# A minibinder against ADP-ribose pyrophosphatase

A tryptophan, set in a loop between a serine and a proline, was the landmark of this site on an ADP-ribose pyrophosphatase from Actinomycetes. A 77-residue minibinder was varied against it, each mutant being made from the best design so far, the baseline. All structures and binding outcomes here were computed, not measured.

Target sequence: MSTPDYPIQALNKAMLEAVDFIHAEGWDASPTLFALVPAELVGSALPEEDDSPLALVVQDNLPEHIQPGSEELGDYISRVSWPSQVIGAVLAQEIIFRDSSDPAAGPRPARLFSGVLQGDHELTLLQMRPSEEELEARGPFAADEIELRGGPGVAPGVIAALRMTLD

Starting binder: MEITKLKRLVIRLVNYMKNGDNPIVELHAFGIDEDGNKVRLQVEGDSLEEAFEKLREKMKEEGIEYKSKSISSALKN

Here is the predicted structure of the unmutated complex.
Amino acid sequence: MSTPDYPIQALNKAMLEAVDFIHAEGWDASPTLFALVPAELVGSALPEEDDSPLALVVQDNLPEHIQPGSEELGDYISRVSWPSQVIGAVLAQEIIFRDSSDPAAGPRPARLFSGVLQGDHELTLLQMRPSEEELEARGPFAADEIELRGGPGVAPGVIAALRMTLD
Amino acid sequence: MEITKLKRLVIRLVNYMKNGDNPIVELHAFGIDEDGNKVRLQVEGDSLEEAFEKLREKMKEEGIEYKSKSISSALKN
Repeated sequence: MSTPDYPIQALNKAMLEAVDFIHAEGWDASPTLFALVPAELVGSALPEEDDSPLALVVQDNLPEHIQPGSEELGDYISRVSWPSQVIGAVLAQEIIFRDSSDPAAGPRPARLFSGVLQGDHELTLLQMRPSEEELEARGPFAADEIELRGGPGVAPGVIAALRMTLD
Repeated sequence: MEITKLKRLVIRLVNYMKNGDNPIVELHAFGIDEDGNKVRLQVEGDSLEEAFEKLREKMKEEGIEYKSKSISSALKN
């Protein structure tokens, strides 16, 4: 068997690493696309309990004119072709999130991470963008904190587009 | 030779979608060592496997060590 089966926990760990990567890039960033590959390609050591079995490979440069949340972004993504051994993909993009389960809450800026893995695993995470008020109230370390929540059902077209790259 | 130990490594796939004919897999590896210094490596291959093989080879030649235990030291569950 050339590729072992990977559990949803492997996708989750890879997406948390993508969150940390993009958080270090900062807000007001262009969309970023990641390929997921077996960690063995990067090194020879077997993972310990806290190691991710998947490594992130950043796809360089989406065209600058493609806007977050656009149909054009989905179309571009669906046409991406990967080298062999890419077994998953993650897209990070900034969106305005509207929580349908809490209509009293207004729209909030967020970064959406949409991830897929061969074997029908998928995951969606939202990193909530702190307001200027929150940053001021929380002191000098507020920018280092990450507010993360699940986003089931958010942007299902992105998940579909990412799936098409793995076919 | 001086050994550099990375605590963080990010790899970029640069040139795969071009043309579709004879794609070149170009990888840029960006790392941060234990002292916070930045390290950058670049390799190319005819496949992902070849490009990573060259990356490991280049890391060995330059005295750079990274174990695939964690990509980020800040990752917590």

## 1. F52Y

F52Y added a hydroxyl to Phe52 in the binder's first helix. The starting design could not be placed reliably on the target, so the old ring had no contacts to assign. The predicted verdict was a loss. The mutant was equally hard to place, leaving no structural explanation.

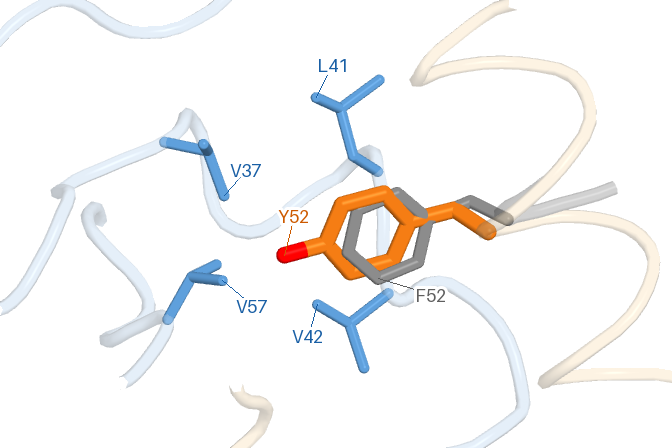
F52Y, with the old side chain in gray, the new one in orange, and target Val37, Leu41, Val42 and Val57 in blue. Only one of the repeated predictions is pictured each time, with dashes for its possible hydrogen bonds; the discussion ignores those that don't recur across predictions.

## 2. K69Y

K69Y exchanged a binder loop lysine, its partners unknown, for an uncharged aromatic residue. The variant's predicted affinity decreased. No dependable complex emerged to show whether the lost charge or the added ring mattered.

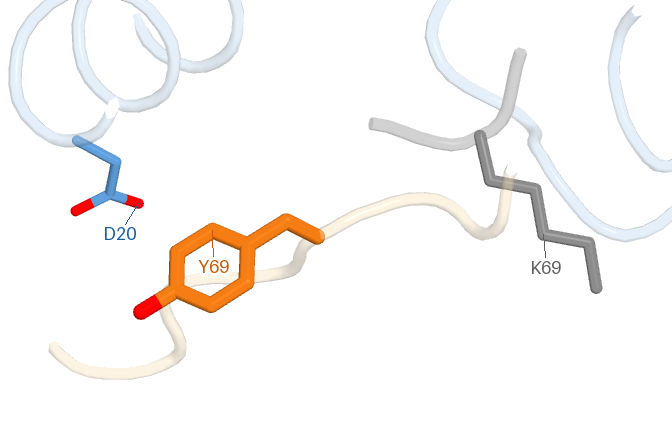
K69Y near target Asp20, with the old binder laid onto the new pose.

## 3. V25A

V25A trimmed two methyl groups from Val25 in the binder's second strand, also without assignable contacts. With alanine in place, modelled binding was weaker than for the baseline. The docking stayed uncertain, and so did the cause.

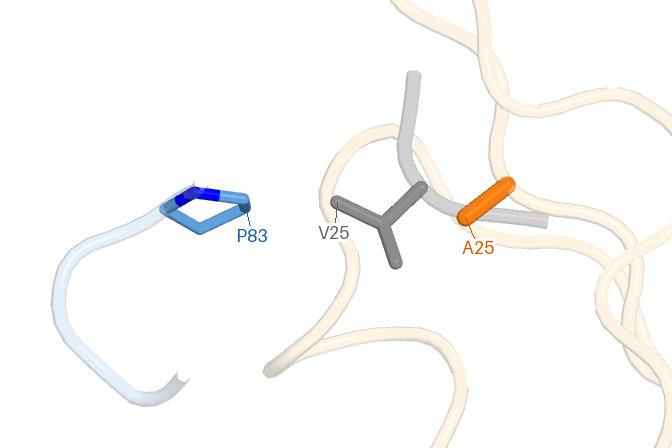
V25A beside target Pro83.

## 4. Y16L

Y16L replaced Tyr16, a binder loop residue with no established partners, with an aliphatic side chain. Predicted binding moved neither up nor down. The binder still lacked a well-defined position, and the starting design remained the baseline.

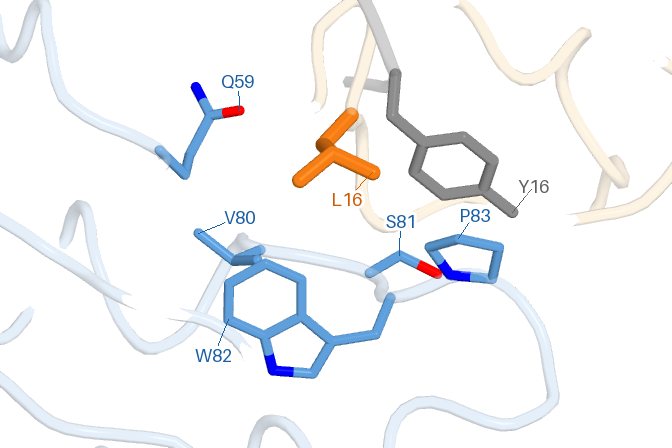
Y16L with target Gln59 and Val80 through Pro83.

## 5. F52V

F52V put a small, branched residue into the binder's first helix, where the phenylalanine's contacts were still undefined. The complex was predicted to form less readily, again without a trustworthy arrangement. Valine's low helix propensity or smaller volume may have contributed.

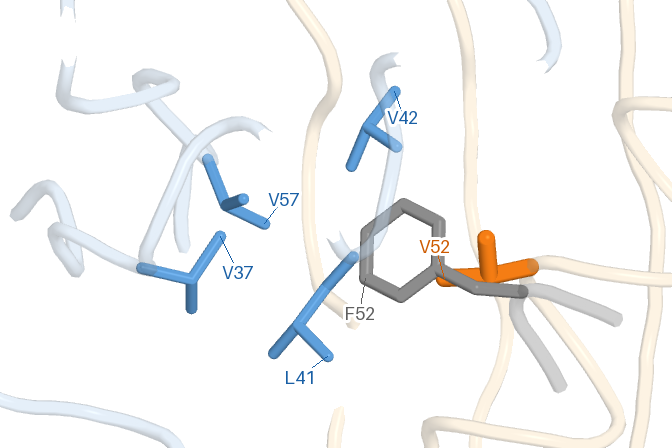
F52V with target Val37, Leu41, Val42 and Val57.

## 6. Y66N

Y66N swapped Tyr66 in the binder's fourth strand, which had no reliable contacts, for a short amide. The computed verdict was a large gain, and this mutant became the baseline.

The binder now sat in a defined position. Its Asn66 hydrogen-bonded to the backbone of target Ala45 and lay against Leu46 and Pro47 in the same loop. Exposed loops offer unpaired peptide groups, and a compact amide probably reached one here without the crowding a ring could cause.

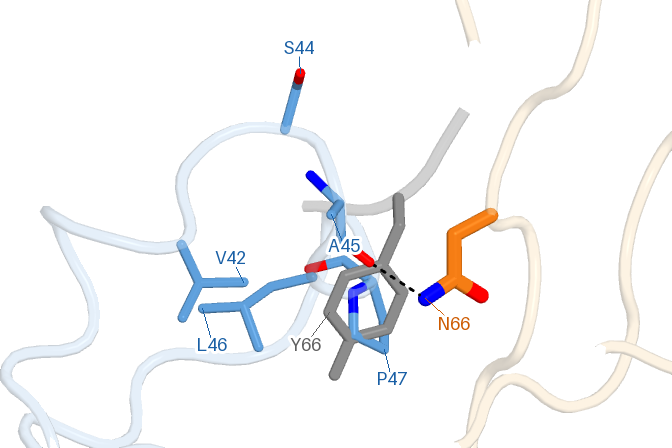
Y66N with target Val42 and Ser44 through Pro47.

## 7. F52L

F52L removed the ring of binder Phe52, which now rested on Leu41 and Val42 of a target helix. Predicted affinity decreased sharply, and the binder could no longer be placed with confidence. Leucine is hydrophobic and comfortable in helices, so those properties alone seemed insufficient. Since tyrosine and valine had also fared worse, the position probably needed a broad, flat, wholly nonpolar side chain.

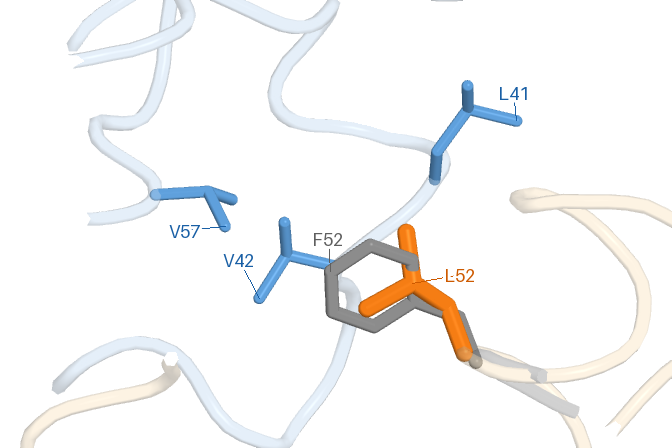
F52L with target Leu41, Val42 and Val57.

## 8. Y16R

Y16R put arginine in the binder loop where Tyr16 only grazed target Gln59, Ser81 and Trp82. With it in place, modelled binding was stronger than for the baseline, and the mutation was carried forward.

Arg16 lay along target Ser81 and Pro83 and made a main-chain hydrogen bond with the backbone of Ser81. Elsewhere, binder Val10 gained contact with target Val58, binder Asn15 settled against target Gln59, and binder Lys18 hydrogen-bonded to the backbone of target Ser78. Arg16 formed no salt bridge, so its long, flexible side chain may have helped mainly by letting the whole loop seat closer.

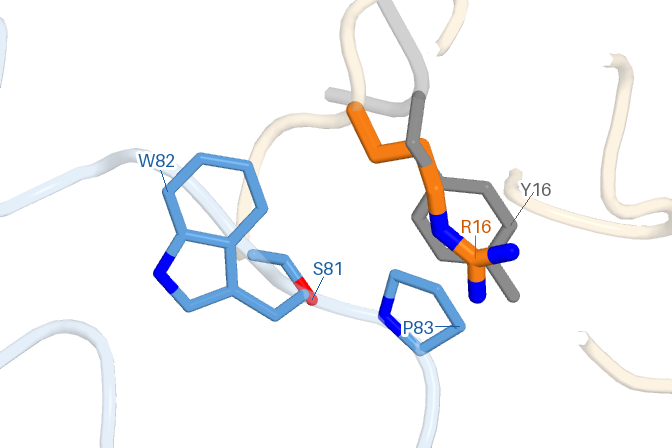
Y16R with target Ser81, Trp82 and Pro83.

## 9. R12W/N66Y

R12W/N66Y changed the binder's first-strand Arg12, which leaned on target Val58, and its Asn66, which held target Ala45 through Pro47. Predicted binding moved downward, and the pair was dropped.

Yet Trp12 spread across target Val58, Gln59 and Asp60. Tyr66 hydrogen-bonded to the backbone of target Val42, touched Gly43 and Ser44, and used its own backbone to bond with Ser44, Ala45 and Leu46. Binder Glu65 and Lys67 also met that loop. However, binder Val10 and Asn15 lost their packing on target Val58 and Gln59, and binder Arg56 lost its bond to the target's Val42 backbone. The bulky rings may have bought local contacts at the expense of the overall fit, though neither could be blamed alone.

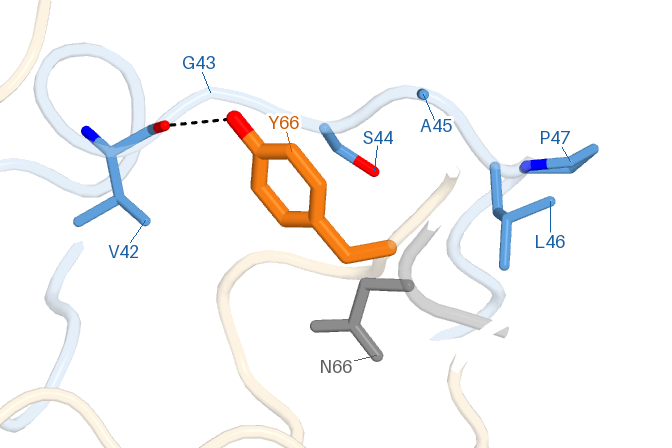
N66Y with target Val42 through Pro47.

## 10. N15Q

N15Q lengthened binder loop residue Asn15, which hydrogen-bonded to target Gln59 and Tyr76 and rested against the former. The complex was predicted to form about as readily, so asparagine stayed. Gln15 touched both target residues but kept only the bond to Tyr76, apparently an even exchange of hydrogen bonding for packing.

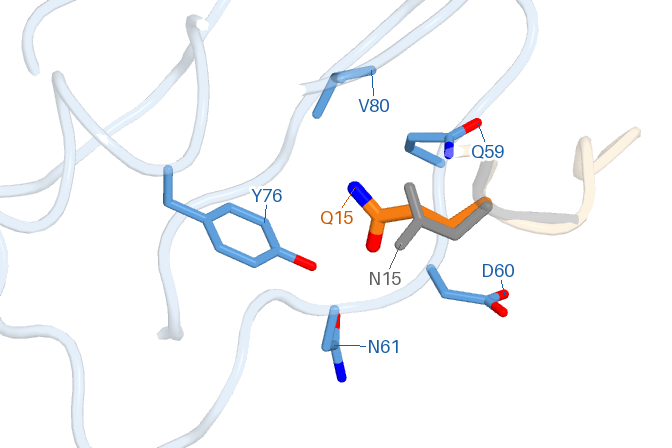
N15Q with target Gln59, Asp60, Asn61, Tyr76 and Val80.

## 11. S68G

S68G removed the side chain of binder loop residue Ser68, which just brushed target Pro47. The predicted verdict was neutral, and the baseline stood. Glycine brushed the same proline. The salt bridge from binder Arg8 to target Glu25 disappeared, as did the contact of binder Ile71 with target Asp20, suggesting that neither was decisive.

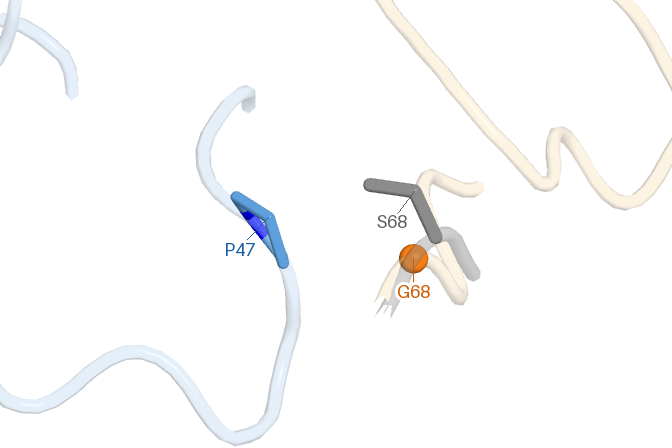
S68G beside target Pro47.

## 12. E65V/S68G

E65V/S68G paired that glycine mutation near target Pro47 with replacement of Glu65, in the binder's fourth strand, which sat close to the similarly charged target Glu48. Predicted affinity was maintained, and neither mutation was kept. Val65 found no lasting partner, Gly68 still skimmed the proline, and binder Val10 left target Val58. Any relief of charge repulsion was presumably small or offset.

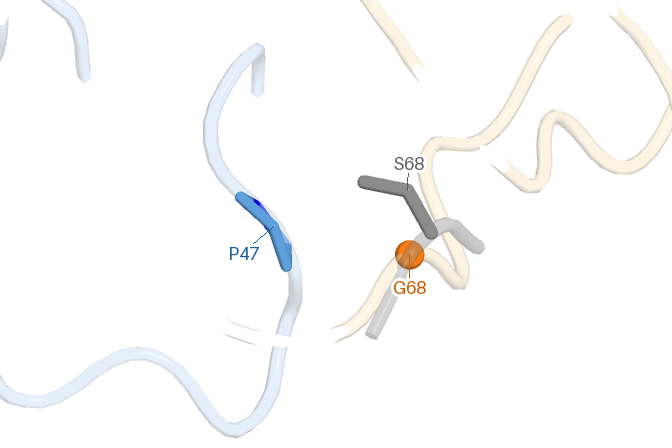
S68G in the double mutant, beside target Pro47.

## 13. S70F

S70F placed a ring at binder loop residue Ser70, which had only glancing contact with target Glu49 and Asp50. Modelled binding moved neither way, and serine was retained.

Phe70 made no persistent target contact. Binder Lys69 gained salt bridges to target Glu17 and Asp50 and touched Pro47. Meanwhile binder Lys67 lost its salt bridge to target Glu48, and binder Asn66 and Ile71 came away from target Leu46 and Glu17, respectively. The segment seemed to have traded one arrangement for an equivalent one.

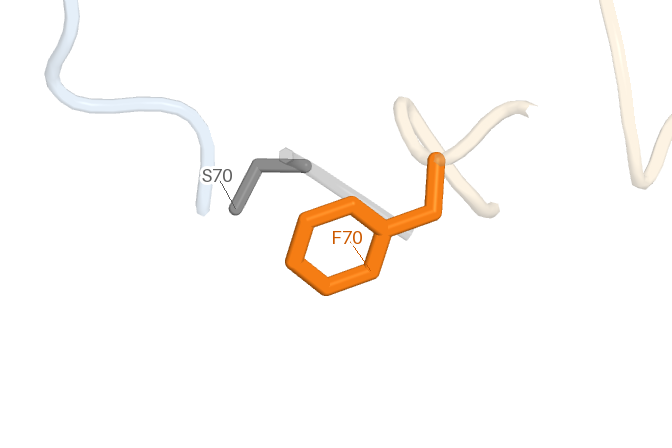
S70F, with the old binder laid onto the new pose and no target residue close enough to draw.

## 14. R12K/P23S

R12K/P23S altered binder Arg12, lying against target Val58, and binder Pro23, a loop residue without a stable target partner. The complex was predicted to form more readily, and both mutations entered the baseline. Lys12 still lay against Val58, and Ser23 remained disengaged, so the contacts did not explain the gain. Neither mutation was tested alone.

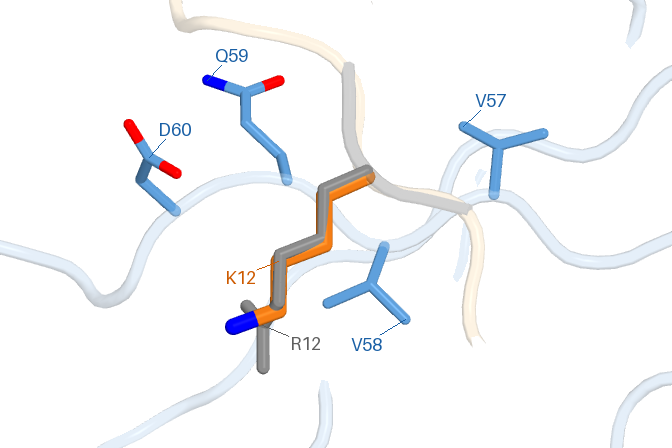
R12K with target Val57, Val58, Gln59 and Asp60.

## 15. N66F

N66F replaced the binder amide that bonded to the backbone of target Ala45 and nestled against Leu46 and Pro47. With phenylalanine in place, predicted binding was weaker than for the baseline. Phe66 kept no steady hold on the target, and binder Met59 lost contact with target Ala45. This single mutation supported the inference that the target loop suited a small polar partner better than an aromatic one.

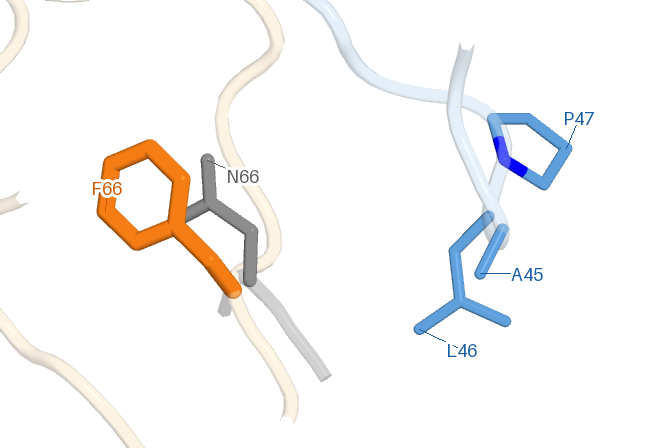
N66F with target Ala45, Leu46 and Pro47.

## 16. E65V

E65V alone removed the charge of binder Glu65, which had no consistent target contact in this baseline. Computed affinity was essentially maintained, and glutamate stayed. Valine did not engage the target either, which probably explained the indifference.

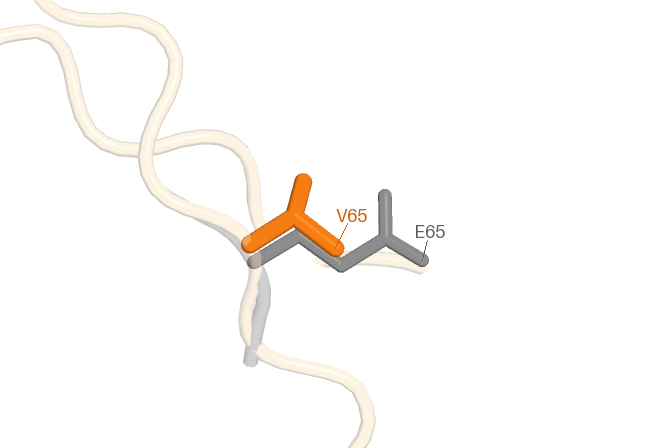
E65V, with no target residue near enough to draw.

## The final design

The best design was mutant 14, carrying R12K/Y16R/P23S/Y66N. It was predicted to bind far better than the start, with a confidently modelled interface.

Final binder: MEITKLKRLVIKLVNRMKNGDNSIVELHAFGIDEDGNKVRLQVEGDSLEEAFEKLREKMKEEGIENKSKSISSALKN

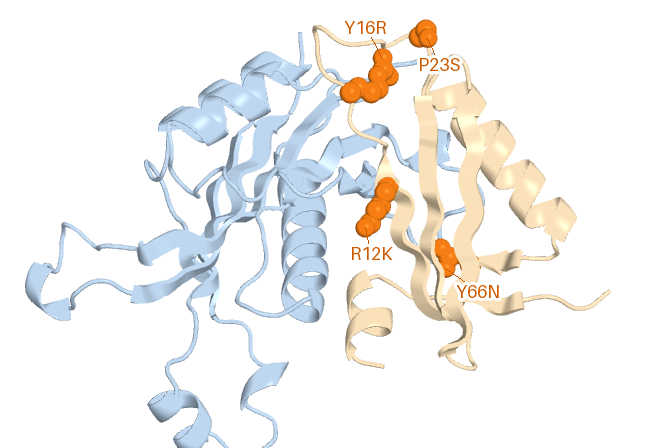
The final complex, with the target in pale blue, the binder in pale orange, and side chains that differ from the start as orange spheres.

## What the target wanted

The predictions favored a binder that paired with the target's exposed backbone. Binder Ile11 and Leu13 made main-chain hydrogen bonds with target Val58, while binder Arg16 and Lys18 did so with target Ser81 and Arg79, respectively. Long, flexible arginine was preferred to tyrosine at binder position 16, and a small amide at position 66 suited the backbone of target Ala45.

They also favored nonpolar cover for the hydrophobic patches. Binder Phe52 sat on target Leu41, Val42 and Val57, and every replacement tried fared worse. Binder Leu13 covered target Trp82 and Pro83, with binder Val25 and Leu48 also meeting that proline, although the leucines were never varied.

The changes to avoid, by these predictions, were replacing the plain ring at binder position 52, shrinking Val25, and putting an aromatic residue at 66. Positions 65, 68 and 70 tolerated the mutations tried but offered no gain.